# Side-chain changes in a minibinder for a bacterial NUDIX hydrolase

## The target and its site

The target is a bacterial NUDIX hydrolase, from a family of enzymes that typically cleave nucleoside diphosphate derivatives.

Target sequence: MRYRRSSRKKRYPSYLKTNRSPSNPLPTVDLIIESRDGIVLIERKNPPRGWALPGGFVDYGESLESAAVREAREETGLDVELVRQFHTYSDPDRDPRHHTITTVFIARSEGKPSAGDDARAAGTFRRENLPEQIAFDHRQILHDYFTRRY

The site consists mostly of loops, together with a few strand and helix residues. The target offers nonpolar surface at L26, P47 and F57, negative charge at D59, E71, E75 and D118, and positive charge at R44 and R49. One of its loops presents P96, R97 and H98, and another includes R20 to N24.

The binder is a 79-residue protein with three helices. Its structures and all effects on binding are a prediction model's estimates, presumably reasonable but not measured.

Starting binder sequence: HVSKDQRDYERIIARLVRSMSPGTESRRRVQRLLDALKREAEAAGDEEELARKAPALIRLARRLVKLESRKEAARRARR

Predicted complex (target, then binder):
Amino acid sequence: MRYRRSSRKKRYPSYLKTNRSPSNPLPTVDLIIESRDGIVLIERKNPPRGWALPGGFVDYGESLESAAVREAREETGLDVELVRQFHTYSDPDRDPRHHTITTVFIARSEGKPSAGDDARAAGTFRRENLPEQIAFDHRQILHDYFTRRY
Amino acid sequence: HVSKDQRDYERIIARLVRSMSPGTESRRRVQRLLDALKREAEAAGDEEELARKAPALIRLARRLVKLESRKEAARRARR
Repeated sequence: MRYRRSSRKKRYPSYLKTNRSPSNPLPTVDLIIESRDGIVLIERKNPPRGWALPGGFVDYGESLESAAVREAREETGLDVELVRQFHTYSDPDRDPRHHTITTVFIARSEGKPSAGDDARAAGTFRRENLPEQIAFDHRQILHDYFTRRY
Repeated sequence: HVSKDQRDYERIIARLVRSMSPGTESRRRVQRLLDALKREAEAAGDEEELARKAPALIRLARRLVKLESRKEAARRARR
């Protein structure tokens, strides 16, 4: 196996010279929360509209796992047990708001979900009765989950 | 209290502003749009106003950031 290293000093991006931050993608998390009655989705109040997996941005200083537990609590009222990382989705266009990269966790909870501040509703669904309008790339994520792709 | 979605939209726009060169008209324009978003989101709790305006403001901010990045790259390439 060949490994190549440049011996030249790397060129710093101009934003370091001008005291500005790069416009890098933002990390997020989403959860497939397994409950007795199916998986948990929330109905979004604001664009992008539709049903979505509970989730959100990772805060500075937070691990992905800490963010996942926090977002489950905030958006659904549930305390979850994280089972595993499922897969990371990184299509630059997956989030119409901004370039995001999301790590999806499989989690479990025994409680009933309740909608957080920004959701119109929270509910549980099975594969055969998923809502028609699903936001972001979450329909693809759910397809991969139910077909055990990862 | 500021809703989670408003915090998310503000986070996105603020990051876009910080990625622009200080002192440019484009950066000032995006900052003014962010300030307007904050005021409109605080007006009388109209969730439809936030839903209507924030995505358009983000799209505009993204275009201005992209244009600034192209101008920066072009200036460097002229050596």

Helix 1 supplies most of the starting interface. Binder K4 forms salt bridges with target E71 and E75, while binder D8, R11 and I12 rest against target F57. Helix 3 adds scattered contacts. Each design is compared with the working design, the best one so far, which is initially the starting sequence.

## Design 1: R18S

Assessed for binding to the target, the R18S variant is predicted to bind about as strongly as the working design. Binder R18, in helix 1, forms a backbone-to-backbone hydrogen bond with target S21. Serine keeps this bond, which needs no particular side chain. Binder E48 and A51 lose their respective contacts with target R49 and P47 at no evident cost. The change is not kept.

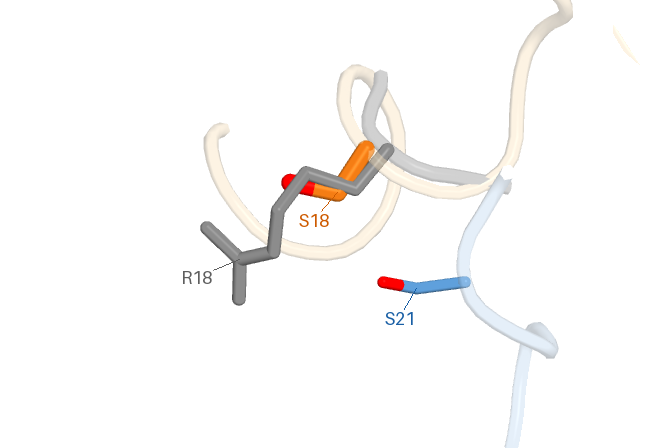
R18S beside target S21, with the old side chain in gray, the new one in orange and the target in blue. Here and below, any dashes link polar atoms that lie close in one sampled model; the text goes by what most predictions agree on, which may be fewer bonds.

## Design 2: Y9G, R11N, E47R and V65A

Taken together, Y9G, R11N, E47R and V65A appear to disfavor binding in the model, and none is kept. Beforehand, binder Y9 hydrogen-bonds to the backbone of target P47 and lies against target R97, while binder R11 contacts target F57 and pairs with target D59. Binder E47 and V65, in helix 3, only graze the target.

The variant cannot be placed reliably, so its contacts are unknown. Removing an aromatic ring and a charge from helix 1 is a plausible cause, but the four changes cannot be separated.

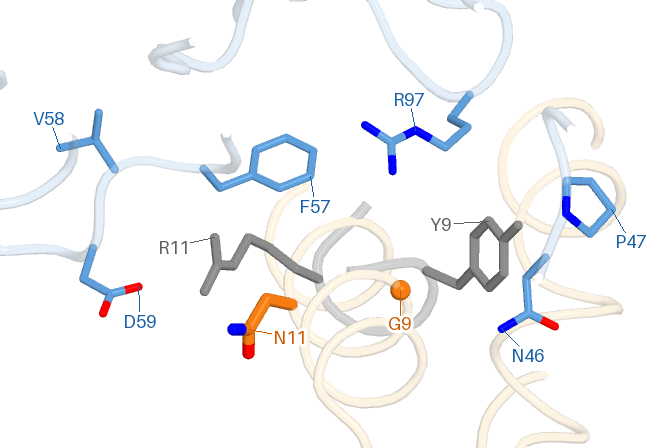
Y9G and R11N with target N46, P47, F57, V58, D59 and R97.

## Design 3: R62H

For R62H, the call is improved predicted binding relative to the working design. Binder R62, in helix 3, hydrogen-bonds to the backbone of target P96. Histidine bonds instead to the backbone of target R97 and settles against target H98. A compact polar ring may suit this loop because it offers packing and hydrogen bonding together. R62H is carried forward.

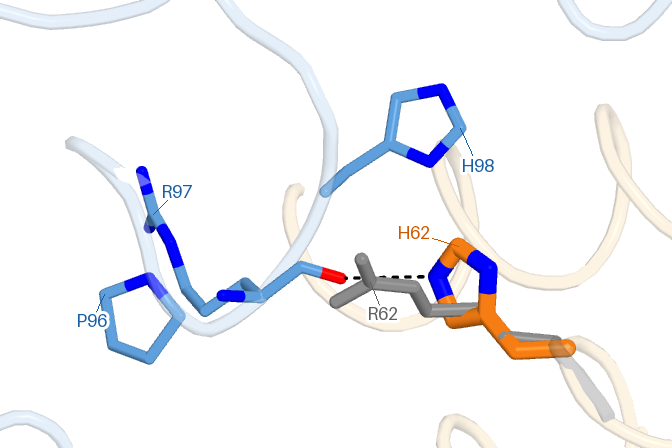
R62H with target P96, R97 and H98.

## Design 4: P55M

If P55M is introduced, the verdict is a large improvement in predicted binding. Binder P55, in helix 3, touches target P47, whereas methionine reaches both P47 and R97 of the target. Elsewhere, binder E47 gains a hydrogen bond to target N46 and binder H62 gains one to target H98, although binder K4 stops packing against target E75.

The longer side chain probably fills space between two target loops. Replacing proline, which lacks a backbone amide hydrogen, may also steady the helix. P55M joins the working design.

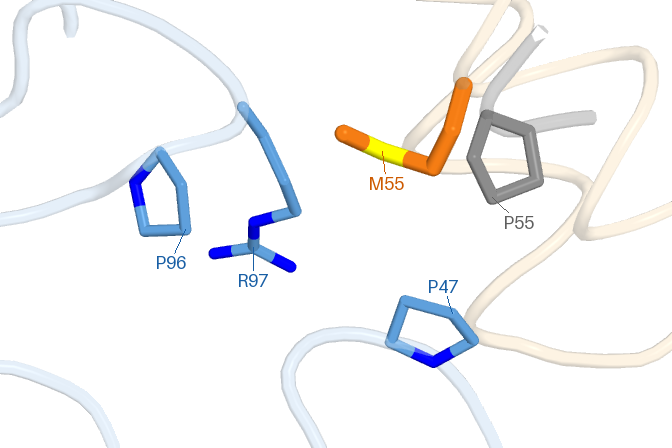
P55M with target P47, P96 and R97.

## Design 5: S21P

The S21P variant is expected to bind about as strongly as the working design. Binder S21, in the loop after helix 1, only brushes target R20, and proline makes fuller contact. Binder R27 also gains a hydrogen bond to the backbone of target N19. These gains may be offset by lost polar links from binder K4, R11 and H62 to target G55, D59 and H98, respectively. The working design stays as it is.

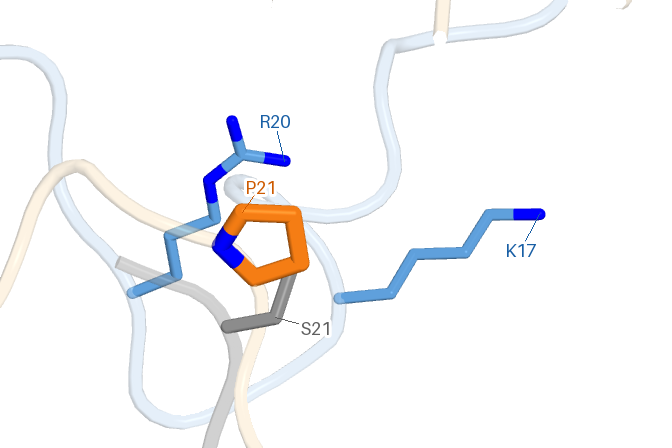
Binder change S21P with target K17 and R20.

## Design 6: E48D

On its own, E48D appears neutral for predicted binding. Binder E48, in helix 3, forms a salt bridge with target R49. Aspartate is one methylene shorter but preserves both the charge and the bridge. The change is not adopted.

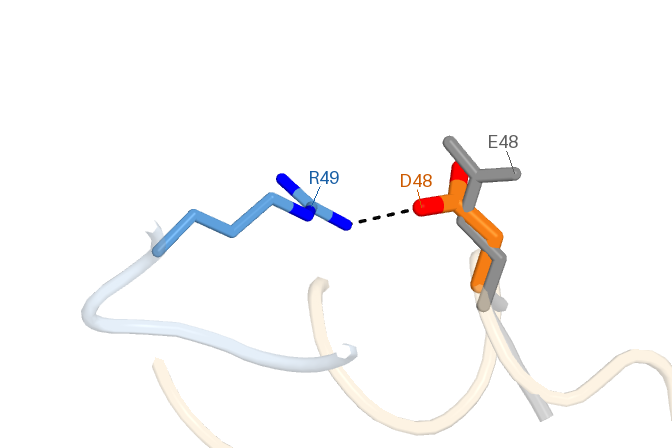
E48D with target R49.

## Design 7: R27W

For R27W, computed binding is essentially unchanged. Binder position 27 lies in helix 2, and neither arginine nor tryptophan holds a lasting contact with the target. A large aromatic group presumably adds little without a surface to rest on. R27 stays.

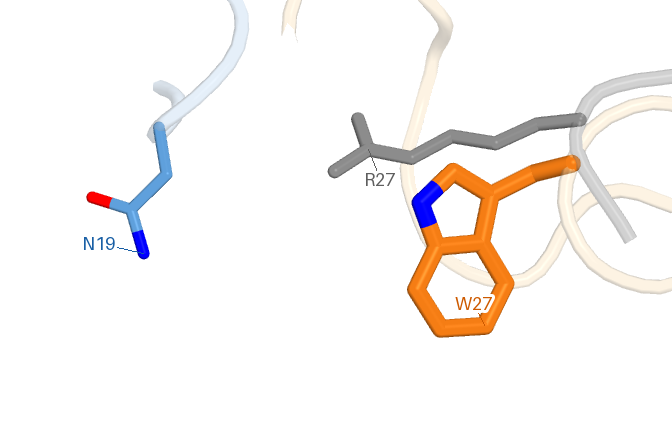
R27W with target N19.

## Design 8: I12Q

Introducing I12Q brings a large impairment in predicted binding. Binder I12 sits in the middle of helix 1, against target R97 and H98. With glutamine, the model finds no trustworthy arrangement of the complex. The likely explanation is that this enclosed position needs nonpolar packing, and burying an amide costs favorable interactions with water. I12 is retained.

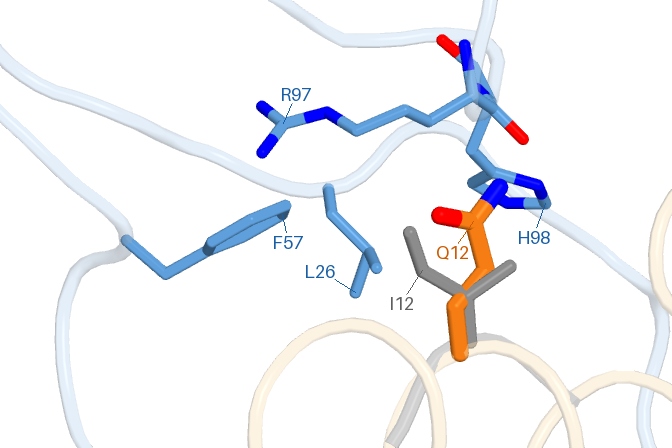
I12Q, with the variant laid onto the earlier design's pose, among target L26, F57, R97 and H98.

## Design 9: H62Y

The H62Y variant is predicted to bind less strongly than the working design. Binder H62 hydrogen-bonds to target H98 and the backbone of target R97, and also packs against H98. Tyrosine maintains no contact, and binder I58 loses its packing against target R97. An aromatic ring alone seems insufficient, perhaps because tyrosine is too long for this spot. H62 stays.

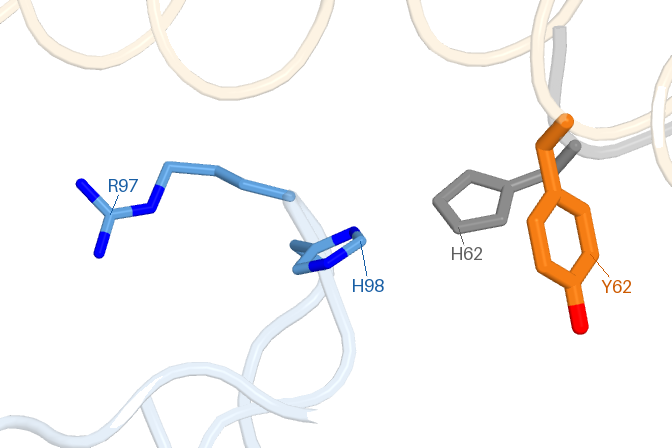
H62Y with target R97 and H98.

## Design 10: R79A

Taken alone, R79A appears binding-neutral in the model. This is the binder's C-terminal residue, and neither side chain engages the target consistently. The hydrogen bond from binder H62 to target H98 disappears, which suggests that this one bond is dispensable. The change is not kept.

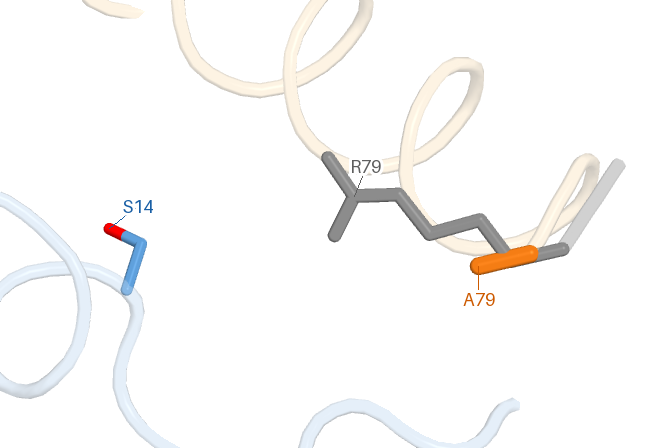
R79A with target S14.

## Design 11: L16Q, E48R, M55W and R79K

For L16Q, E48R, M55W and R79K together, the call is greatly weakened predicted binding. Binder L16, in helix 1, rests on target H98, but glutamine only skims that loop. E48R loses the salt bridge by giving the binder the same charge as target R49. Tryptophan at binder position 55 hardly reaches target P47 and lacks methionine's contact with target R97. Binder position 79 remains disengaged.

The binder also shifts on the target, and its D5 and E47 lose contacts with target N46. Added polarity, charge reversal and excess bulk could each contribute. None of the changes is kept.

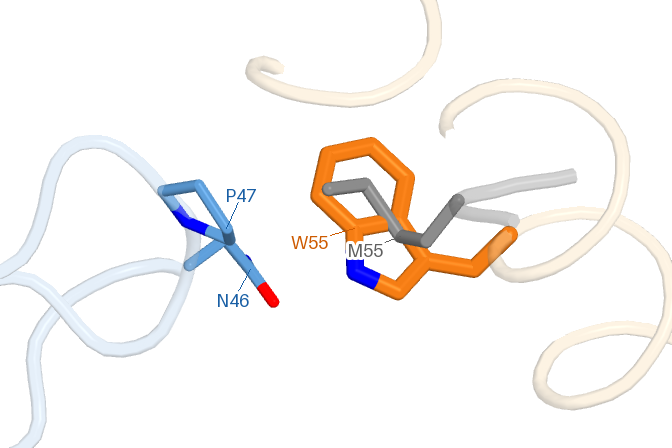
M55W, with the old binder laid onto the new pose, beside target N46 and P47.

## Design 12: R15H, M20I, S21P and M55F

If R15H, M20I, S21P and M55F are introduced, the verdict is no appreciable change in predicted binding. Binder R15, in helix 1, hydrogen-bonds to the backbone of target N24 and touches target L26. Histidine keeps both contacts and adds packing against target N24 and H98. In the binder's loop, I20 grazes target R20 as methionine does, while P21 lies more fully against it. Binder F55 preserves the contacts with target P47 and R97.

Elsewhere, binder K4 regains packing against target E75, binder S19 bonds to the backbone of target S21 and P22, and binder H62 loses its bond to target R97. The added contacts bring no predicted advantage, and the set is not adopted.

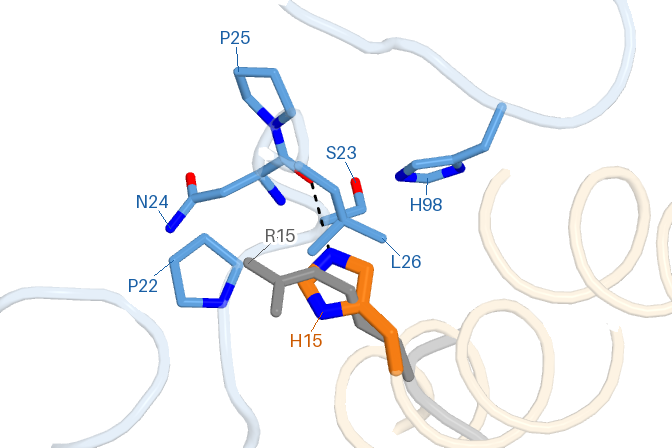
R15H with target P22, S23, N24, P25, L26 and H98.

## Design 13: H62M

When H62M is assessed, the variant is expected to bind less strongly than the working design. Methionine makes only glancing contact with target P96 and R97, giving up histidine's hydrogen bonds and its packing against target H98. Arginine, tyrosine and methionine all fare worse than histidine here, suggesting a preference for a small polar ring. H62 stays.

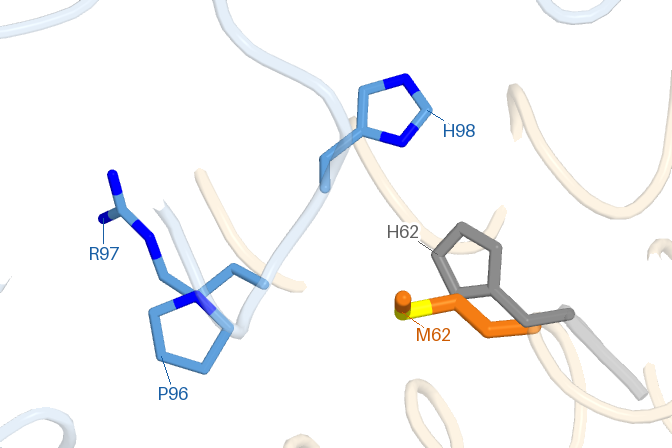
H62M with target P96, R97 and H98.

## Design 14: S19D

By itself, S19D appears neutral for modelled binding. Binder S19, at the end of helix 1, bonds through its backbone to target R20 and touches target P22 and S23. Aspartate keeps the backbone bond and adds a hydrogen bond to target S23, but no longer packs against target P22. Binder E48 and I58 also lose their respective contacts with target R49 and R97, so gains and losses may cancel. S19 is retained.

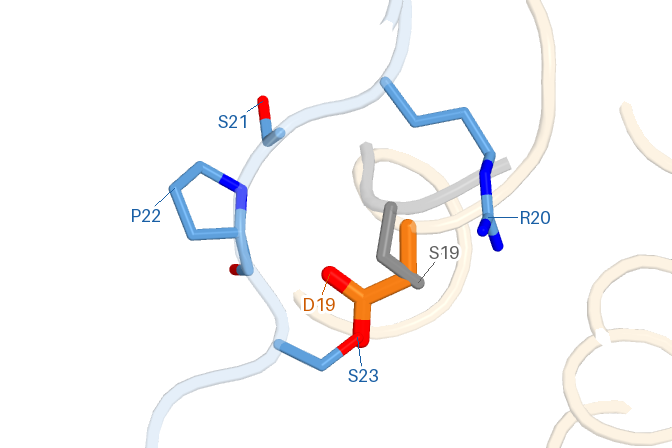
S19D with target R20, S21, P22 and S23.

## Design 15: R15H, S21P, S69A and R76Q

For R15H, S21P, S69A and R76Q together, predicted binding is improved relative to the working design. Binder H15 keeps arginine's contacts with target N24 and L26 and adds target H98, while binder P21 again settles against target R20. In helix 3, binder S69 and R76 have no persistent contacts, and their replacements lightly touch target P22 and L16, respectively. Binder K4 regains packing against target E75, and binder H62 loses its bond to the backbone of target R97.

The extra packing may help, but no single change earns the credit. S21P alone is neutral, and so is design 12, which contains both R15H and S21P. The contacts do not clearly explain the difference. All four changes are carried forward.

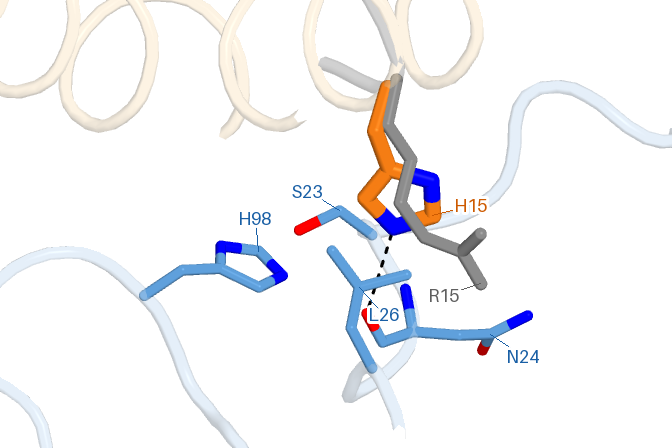
R15H, with the old binder laid onto the new pose, beside target S23, N24, L26 and H98.

## Design 16: E48W

If E48W is introduced, binding is predicted to stay about the same. Binder E48 gives up its salt bridge with target R49, and tryptophan lies against that arginine instead. Aromatic rings interact well with arginine, so one contact may replace the other, or the bridge may simply matter little. E48 stays.

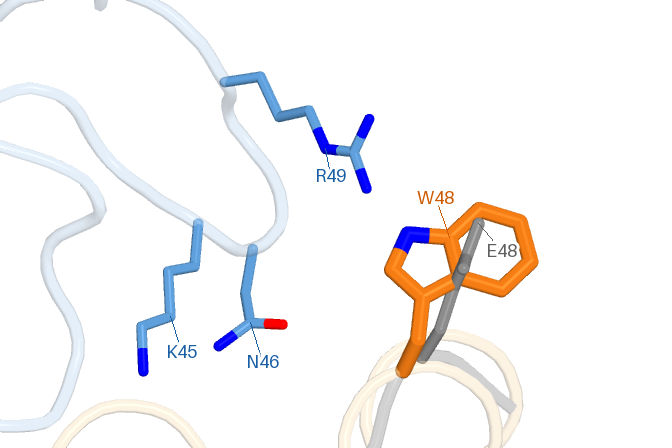
E48W with target K45, N46 and R49.

## Design 17: A77R

The A77R variant is computed to bind about as strongly as the working design. Binder position 77 lies near the end of helix 3, where neither residue has a stable target partner. The added charge probably remains in solvent, and the change is not kept.

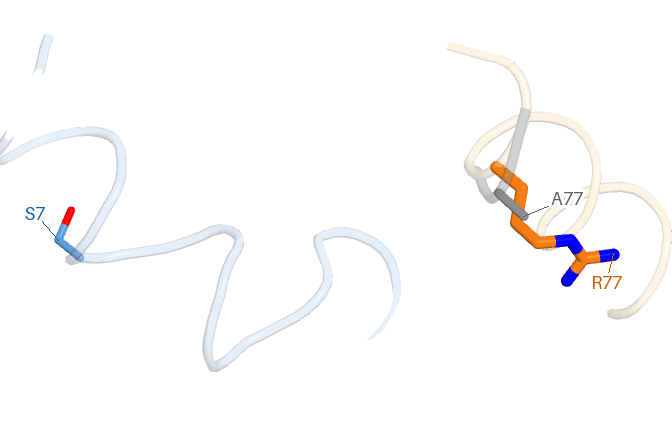
A77R with target S7.

## What this target wants from a binder

The best design overall is design 15, which carries R15H, S21P, P55M, R62H, S69A and R76Q. It is predicted to bind far better than the start, and its interface is modelled with confidence.

Final binder sequence: HVSKDQRDYERIIAHLVRSMPPGTESRRRVQRLLDALKREAEAAGDEEELARKAMALIRLAHRLVKLEARKEAARQARR

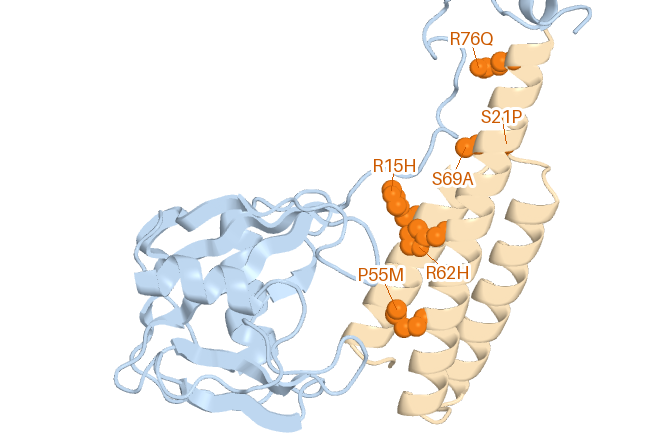
The whole final complex, with the target in pale blue, the binder in pale orange and side chains that differ from the start as orange spheres.

The predictions favor a binder whose helix 1 combines complementary charges with nonpolar packing. Binder K4 pairs with target E71 and E75, binder D5 with target R44, and binder R11 with target D59, while binder Y9 contacts target P47 and R97. None of these is tested alone. The clearest evidence is for a nonpolar side chain at binder position 12, where isoleucine meets target F57, R97 and H98. Binder H15 and L16 extend the packing around target H98.

On helix 3, the predictions favor methionine at position 55, spanning target P47 and R97, with phenylalanine apparently tolerated in one combination. At position 62 they favor histidine resting against target H98. Binder position 48 accepts either acid or tryptophan, and the single changes at 18, 19, 21, 27, 77 and 79 make little difference.

The predictions argue against glutamine at binder position 12, proline at 55, and arginine, tyrosine or methionine at 62. With less certainty, because the changes come in groups, they also discourage stripping down binder Y9 and R11, making position 16 polar, placing a positive charge at 48 and putting tryptophan at 55.